# Shaping a nanobody against a nitrogen assimilation regulatory protein

A valine on one of the target's helices, with an arginine for a neighbour, gave this site its most distinctive feature: a small, greasy side chain beside a long, charged one. The target was a nitrogen assimilation regulatory protein from Fundidesulfovibrio, and the binder was a 119-residue nanobody. All structures and binding outcomes here came from computation, and none was measured.

Target sequence: MATAASNPPTVILADRNRHIRELLAREFAREGYAVKGCGLGREAALLAAAEGDILVVDGELPDMDAGRVVSEVRRVRPGLPVAVYAHEEDEARPCLGQPMVFYVPKRDDPAGLVKAVLEALRARPTGPAG

Starting nanobody: QVQLVESGGGLVQAGGSLRLSCAASGSISNIYLMGWYRQAPGKQRELVAAILDSGSTYYADSVKGRFTISRDNAKNTVYLQMNSLKPGDTAVYYCNLIQVRGPIASNYWGQGTQVTVSS

The two are predicted to dock like this:
Amino acid sequence: MATAASNPPTVILADRNRHIRELLAREFAREGYAVKGCGLGREAALLAAAEGDILVVDGELPDMDAGRVVSEVRRVRPGLPVAVYAHEEDEARPCLGQPMVFYVPKRDDPAGLVKAVLEALRARPTGPAG
Amino acid sequence: QVQLVESGGGLVQAGGSLRLSCAASGSISNIYLMGWYRQAPGKQRELVAAILDSGSTYYADSVKGRFTISRDNAKNTVYLQMNSLKPGDTAVYYCNLIQVRGPIASNYWGQGTQVTVSS
């Protein structure tokens, strides 16, 4: 009863740009998510290995490509949903052959990006078909 | 099943040192990584340091150069040497262990040990 209701779902958010992380975190919070942000792919892979309910990764990280981040996370969390946002699908293509990985086109508005991420997550079966 | 027991926490003056230990027991094999997280009151739990089975290490920027993680594989124990402690390092420190056996991964947490740094 109490434990499920008291723990908001957590997004691990990787984007090198601190201002973008802050904007996205605010929009995820409006949707009821806690956010743990980081600027490096290495940090994202380590955080997502141990915690989080979804991973949201910028396709352009300074230390690792997003495909490498997803690969490392999949070794320990094969069912963790991952959204990769990038200007072009080609930037996300190394990630997309893996289950539960979604490409989301970058948008100018943070609220629109967050909605697109959450719509991708909700389109997957979560009920009896699971 | 794996149990993690942290020790070595306590009260220390700013500038001092502490060494945390985390001993893993139970069905211990195929340890992928061990690490330390910390949580201060009113804040989210944050990753402090990790060591992978490869020997590779990670440190949060706030602790680089002051903290050192090491691992004794024979004892299945990870250590966090914390030097030059600051009041901002005050938190409960949690040990984390991730075990990977083929397609199966397991994630374990300790109960935490308090570190308090007084000015």
């Amino acid at each position: 009863m109490a434990t499920a209701a008291s723990n908001p779902p957590t997004v691990i958010l990787a984007d090198r740009n601190r201002h973008i992380r802050e904007l996205l975190a605010r929009e995820f919070a409006r949707e009821g998510y806690a956010v743990k942000g980081c600027g490096l792919g290495r940090e994202a892979a380590l955080l997502a290995a141990a915690e989080g309910d979804i991973l949201v990764v910028d396709g352009e990280l300074p230390d690792m490509d997003a495909g490498r981040v997803v690969s490392e996370v999949r070794r320990v969390r094969p069912g963790l949903p991952v959204a990769v946002y990038a200007h072009e699908e080609d930037e996300a293509r190394p990630c997309l052959g893996q289950p539960m990985v979604f490409y989301v086109p970058k948008r100018d508005d943070p609220a629109g990006l967050v909605k697109a991420v959450l719509e991708a997550l909700r389109a997957r079966p979560t009920g009896p078909a699971g | 099943q794996v149990q993690l027991v942290e020790s070595g926490g306590g009260l220390v003056q700013a500038g001092g040192s502490l060494r945390l230990s985390c001993a893993a027991s139970g069905s211990i094999s195929n340890i992928y990584l061990m690490g330390w997280y910390r949580q201060a009151p009113g804040k989210q739990r944050e990753l402090v340091a990790a060591i992978l089975d490869s020997g590779s290490t990670y440190y949060a920027d706030s602790v680089k150069g002051r903290f050192t993680i090491s691992r004794d594989n024979a004892k299945n124990t990870v250590y966090l040497q914390m030097n030059s402690l600051k009041p901002g390092d005050t938190a409960v420190y949690y040990c984390n262990l991730i075990q990977v056996r083929g397609p199966i991964a397991s994630n374990y947490w300790g109960q935490g040990t308090q570190v308090t740094v007084s000015s």

Numbering runs sequentially along each chain and follows no antibody scheme. That valine was Val76, which shared a helix with Glu72 and Arg75. Another helical stretch of the target supplied Arg42, Glu43, Leu46, Leu47, Ala49 and Ala50, while a strand contributed Val35 and Lys36.

The nanobody met this surface with both its binding loops (CDRs) and its framework. Each step tested an edit on the template, meaning the best design up to that point.

## The loops around the target's Val76

The first step changed alanine 105 to glycine in CDR3, and the predicted result was an improvement in binding. The alanine had rested against the target's Val76, which the glycine only grazed. Elsewhere, the binder's Asp53 gained a salt bridge to the target's Arg75. Removing the methyl group may have let the loops settle differently, outweighing the lost packing. Gly105 was carried into the template.

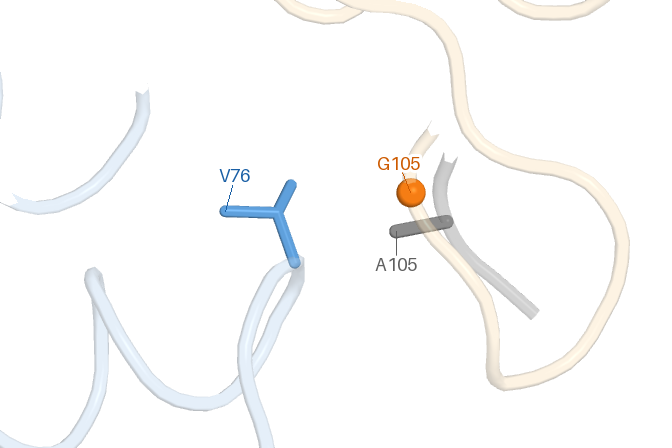
Alanine 105 to glycine beside the target's Val76, with the old side chain in gray, the new residue in orange and target residues in blue. Each close-up shows one of several predicted models, with close polar atoms joined by dashes; the description keeps to bonds found in a majority of the models.

Next came tyrosine 32 to isoleucine in CDR1. Versus the template, this variant was predicted to be a far weaker binder. The tyrosine had lain against the target's Arg75 and Val76, but the variant could not be placed reliably on the target. An aromatic ring offers a broad face to both arginine and valine, and a branched aliphatic group probably could not replace it.

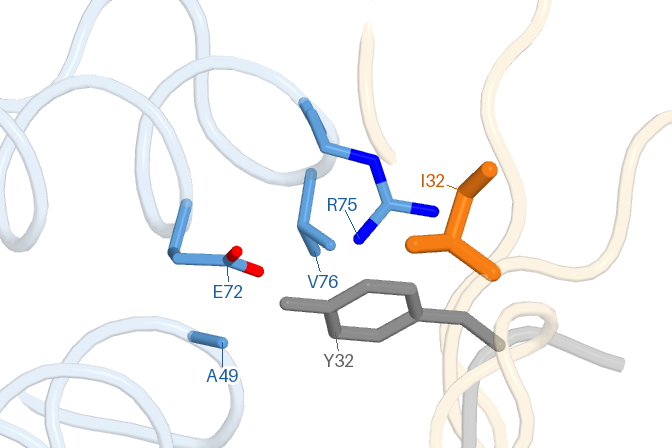
Tyrosine 32 to isoleucine, with the target's Ala49, Glu72, Arg75 and Val76.

## The backbone of the target's Ala50

The edit of asparagine 107 to methionine, in CDR3, was computed to be strongly affinity-reducing. The asparagine had formed a hydrogen bond to the backbone of the target's Ala50. With methionine, no dependable complex emerged. Its side chain has no hydrogen bond donor, so losing that link was a plausible cause.

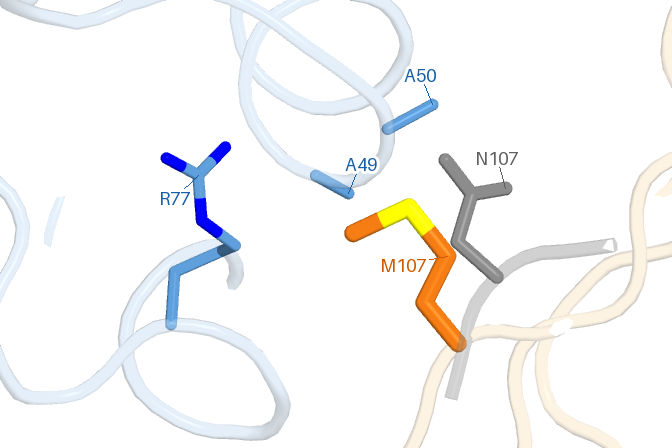
Asparagine 107 to methionine, with the target's Ala49, Ala50 and Arg77.

Changing asparagine 107 to tyrosine also brought a large predicted loss of binding. The bond to the target's Ala50 backbone gave way to an uncertain binding arrangement. Tyrosine can donate a hydrogen bond, but its hydroxyl sits at the far end of a rigid ring, probably too far out to stand in for a short amide.

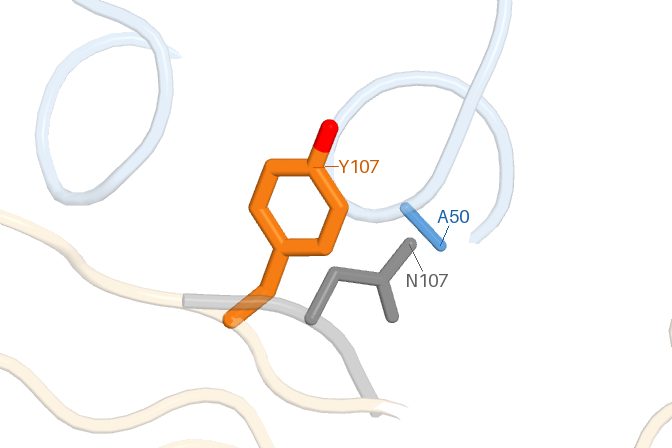
Asparagine 107 to tyrosine, with the target's Ala50.

## The edge near the target's Arg42

The following step changed threonine 57 to glutamate in CDR2, giving a predicted binder about as good as the template. The threonine had only brushed the target's Arg42, and the glutamate made no lasting contact. A nearby opposite charge does not guarantee a salt bridge, especially where a side chain can stay in water. The template kept Thr57.

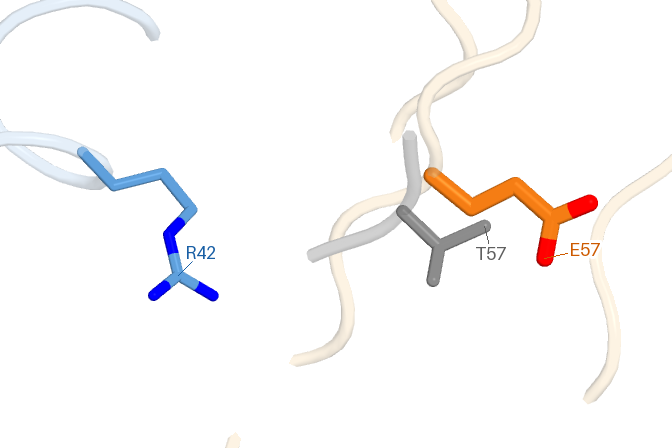
Threonine 57 to glutamate, with the target's Arg42.

## Contacts with the target's Val76 and Leu46

Glycine 105 to methionine was modelled as sharply affinity-reducing. The glycine had lightly touched the target's Val76, and the methionine variant found no convincing placement. Glycine, alanine and methionine ranked in order of increasing size from best to worst, which suggested that this part of CDR3 had little room for a side chain.

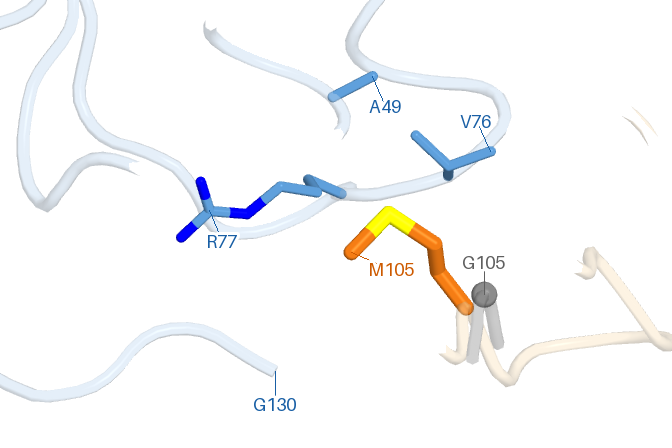
Glycine 105 to methionine, laid onto the earlier design's pose, with the target's Ala49, Val76, Arg77 and Gly130.

When the binder took on leucine 33 to phenylalanine in CDR1, the expected result was a large loss of binding. The leucine had made only glancing contact with the target's Leu46, yet the variant had no trustworthy bound structure. So light a contact did not explain the size of the effect.

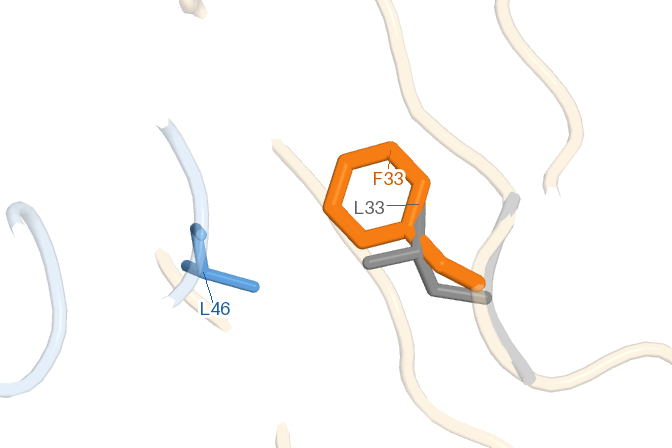
Leucine 33 to phenylalanine, laid onto the earlier design's pose, with the target's Leu46.

Valine 100 to isoleucine, in CDR3, gave what was predicted to be a stronger binder than the template. The valine had just reached the target's Arg75 and Val76, whereas the isoleucine nestled against Val76. Isoleucine keeps valine's branching near the backbone and adds one carbon, apparently enough to close a small hydrophobic gap. Ile100 joined Gly105 in the template.

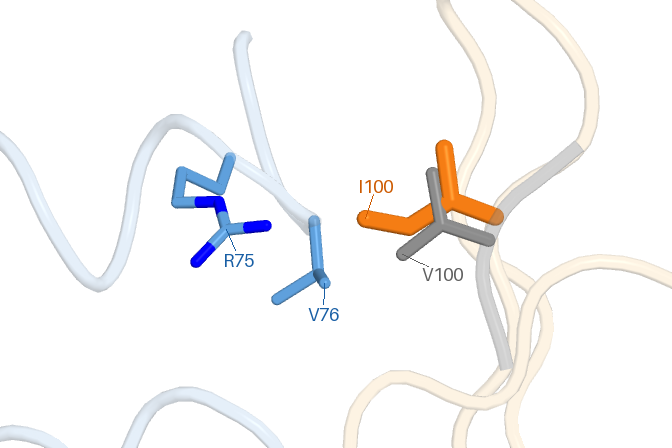
Valine 100 to isoleucine, with the target's Arg75 and Val76.

## Polar partners at the target's Glu43 and Ala50

Tyrosine 58 to tryptophan, in CDR2, was predicted to be affinity-reducing. The tyrosine had leaned on the target's Arg42, Glu43 and Leu46 and formed a hydrogen bond to Glu43. Tryptophan kept the packing against all three but lost the bond. The binder's Ile100 gained contact with the target's Arg75, which did not make up the difference. The tyrosine hydroxyl therefore seemed to add something that aromatic bulk could not, and Tyr58 stayed.

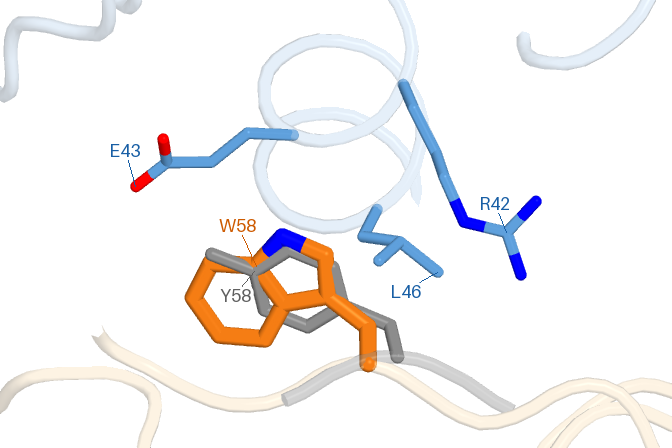
Tyrosine 58 to tryptophan, with the target's Arg42, Glu43 and Leu46.

With asparagine 107 to aspartate, the modelled result was a steep loss of binding. The asparagine had both touched the target's Ala50 and bonded to its backbone, while the variant's position was left unresolved. Aspartate has nearly the same shape, but trades the amide's donor for a negative charge. Taken with methionine and tyrosine, it pointed to a need for a neutral donor of just the right reach.

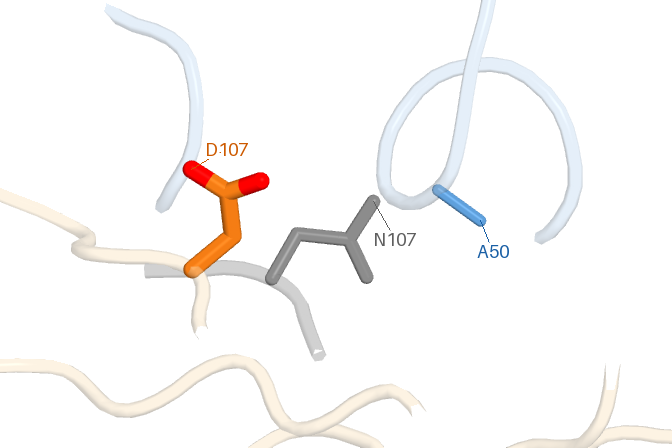
Asparagine 107 to aspartate, with the target's Ala50.

## Facing the charged residues of the target's helices

The next step changed tyrosine 32 to arginine, and the variant was expected to bind far more weakly than the template. The ring had covered the target's Arg75 and Val76, and no reliable complex was obtained without it. Repulsion from Arg75 may have contributed, but uncharged isoleucine had also fared badly, so the missing ring was the likelier common cause.

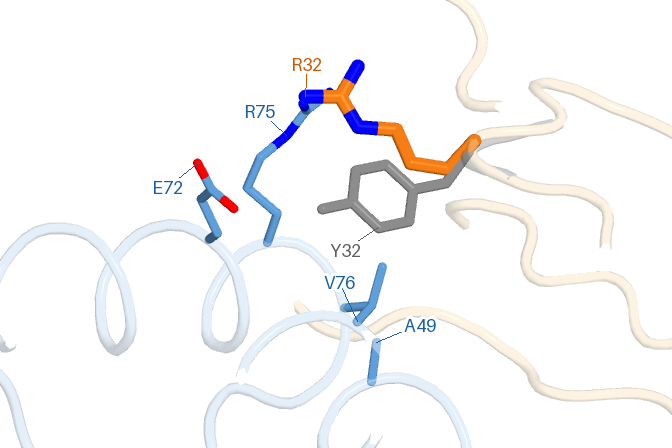
Tyrosine 32 to arginine, laid onto the earlier design's pose, with the target's Ala49, Glu72, Arg75 and Val76.

Tyrosine 58 to aspartate was computed to be heavily affinity-reducing. In place of tyrosine's packing against the target's Arg42, Glu43 and Leu46 and its bond to Glu43, there was no credible bound arrangement. Aspartate lacks both the ring and the donor, and would bring a negative charge near Glu43. This could explain why it did worse than tryptophan, which had at least preserved the packing.

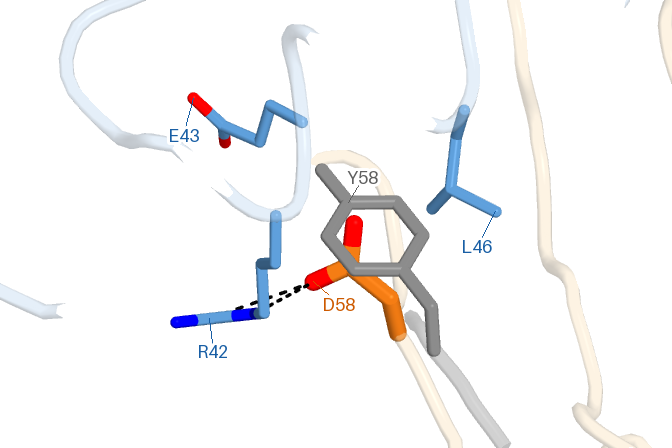
Tyrosine 58 to aspartate, with the target's Arg42, Glu43 and Leu46.

## CDR1 and CDR2 across the two helices

Leucine 33 to phenylalanine was tried again, now on the template carrying Ile100, and the predicted result was once more a large loss of binding. Leucine's faint contact with the target's Leu46 again gave way to an unreliable placement. Better packing in CDR3 had not made the ring acceptable here.

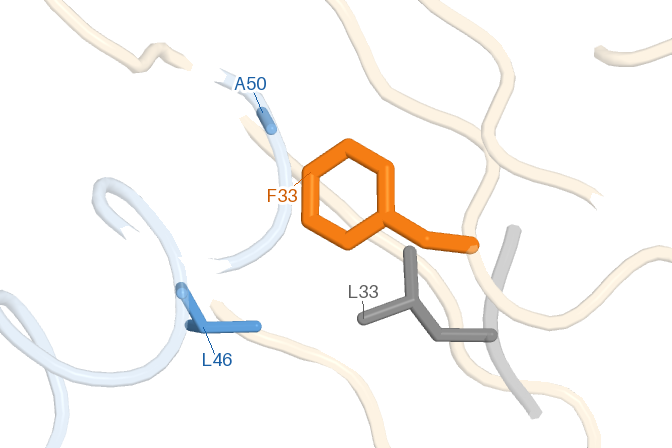
Leucine 33 to phenylalanine, with the target's Leu46 and Ala50.

Leucine 33 to valine made a far weaker predicted binder than the template. The leucine had only skimmed the target's Leu46, but the valine variant could not be docked with any certainty. With both a larger and a smaller hydrophobic residue disfavored, leucine's particular shape may have supported the neighbouring loops, a role that target contacts alone would not reveal.

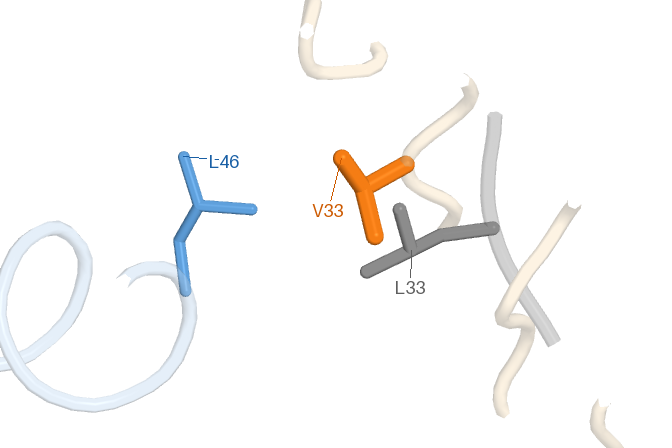
Leucine 33 to valine, with the target's Leu46.

Tyrosine 32 to threonine was modelled as severely affinity-reducing. Tyrosine had spanned the target's Arg75 and Val76, and the variant yielded no well-defined complex. Threonine keeps a hydroxyl but has neither the reach nor the flat surface. Aliphatic, charged and small polar replacements had all scored poorly here, consistent with a need for the ring.

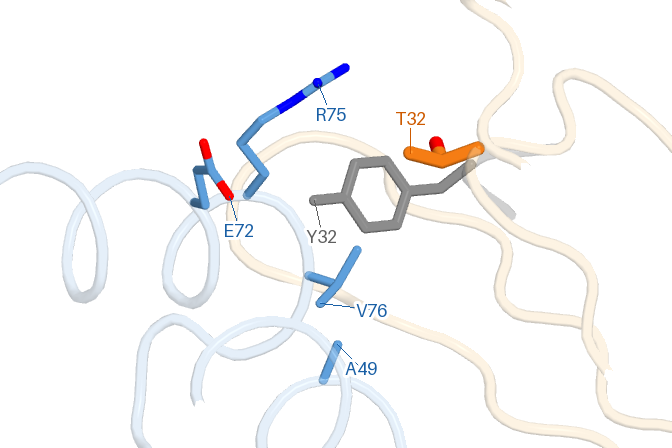
Tyrosine 32 to threonine, laid onto the earlier design's pose, with the target's Ala49, Glu72, Arg75 and Val76.

When the binder took on leucine 52 to tyrosine in CDR2, the computed result was an improvement in binding. The leucine had made marginal contact with the target's Arg42 and Leu46, whereas the tyrosine sat firmly against Leu46. The binder's Leu33 now pressed against Leu46 as well. The ring probably helped close a hydrophobic cluster around that residue, and Tyr52 was kept.

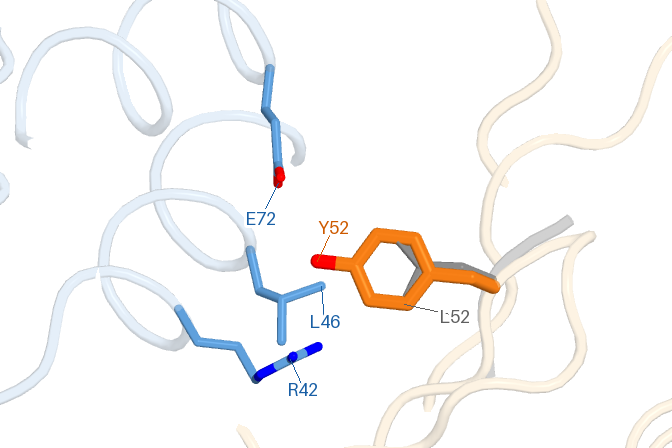
Leucine 52 to tyrosine, with the target's Arg42, Leu46 and Glu72.

## The whole interface

The best design combined alanine 105 to glycine, valine 100 to isoleucine and leucine 52 to tyrosine. It was predicted to bind far better than the starting nanobody, with a confidently modelled interface.

Final nanobody: QVQLVESGGGLVQAGGSLRLSCAASGSISNIYLMGWYRQAPGKQRELVAAIYDSGSTYYADSVKGRFTISRDNAKNTVYLQMNSLKPGDTAVYYCNLIQIRGPIGSNYWGQGTQVTVSS

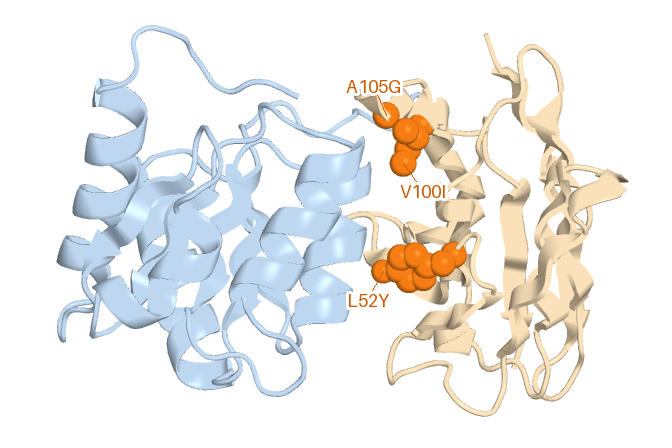
The final complex, with the target in pale blue, the binder in pale orange and the side chains that differ from the start as orange spheres.

The predictions favored close hydrophobic cover of the target's Leu46 and Val76. Leu46 was surrounded by the binder's Leu33, Leu47, Ala50, Tyr52 and Tyr58. Val76 was met by the binder's Tyr32, Ile98 and Ile100, and in the final model its backbone formed a hydrogen bond with that of Gly105.

The binder's Ile98 and Trp109 also covered the target's Ala50. At the strand, the binder's Gln44 bonded to the target's Val35 backbone, while the binder's Arg45 made a backbone hydrogen bond with the target's Lys36, despite their like charges, and a salt bridge with its Glu51. These four binder positions were never edited, so their preferences remained untested.

Elsewhere on the binder, the predictions favored tyrosine rings at 32 and 52, leucine at 33, isoleucine at 100 and no side chain at 105. They also favored precisely placed donors: Tyr58 for the target's Glu43, and Asn107 for the backbone of its Ala50. Position 57 tolerated glutamate without benefit. The changes to avoid were removing the ring at 32, resizing 33, adding bulk at 105, and replacing either donor with a residue of different reach or negative charge.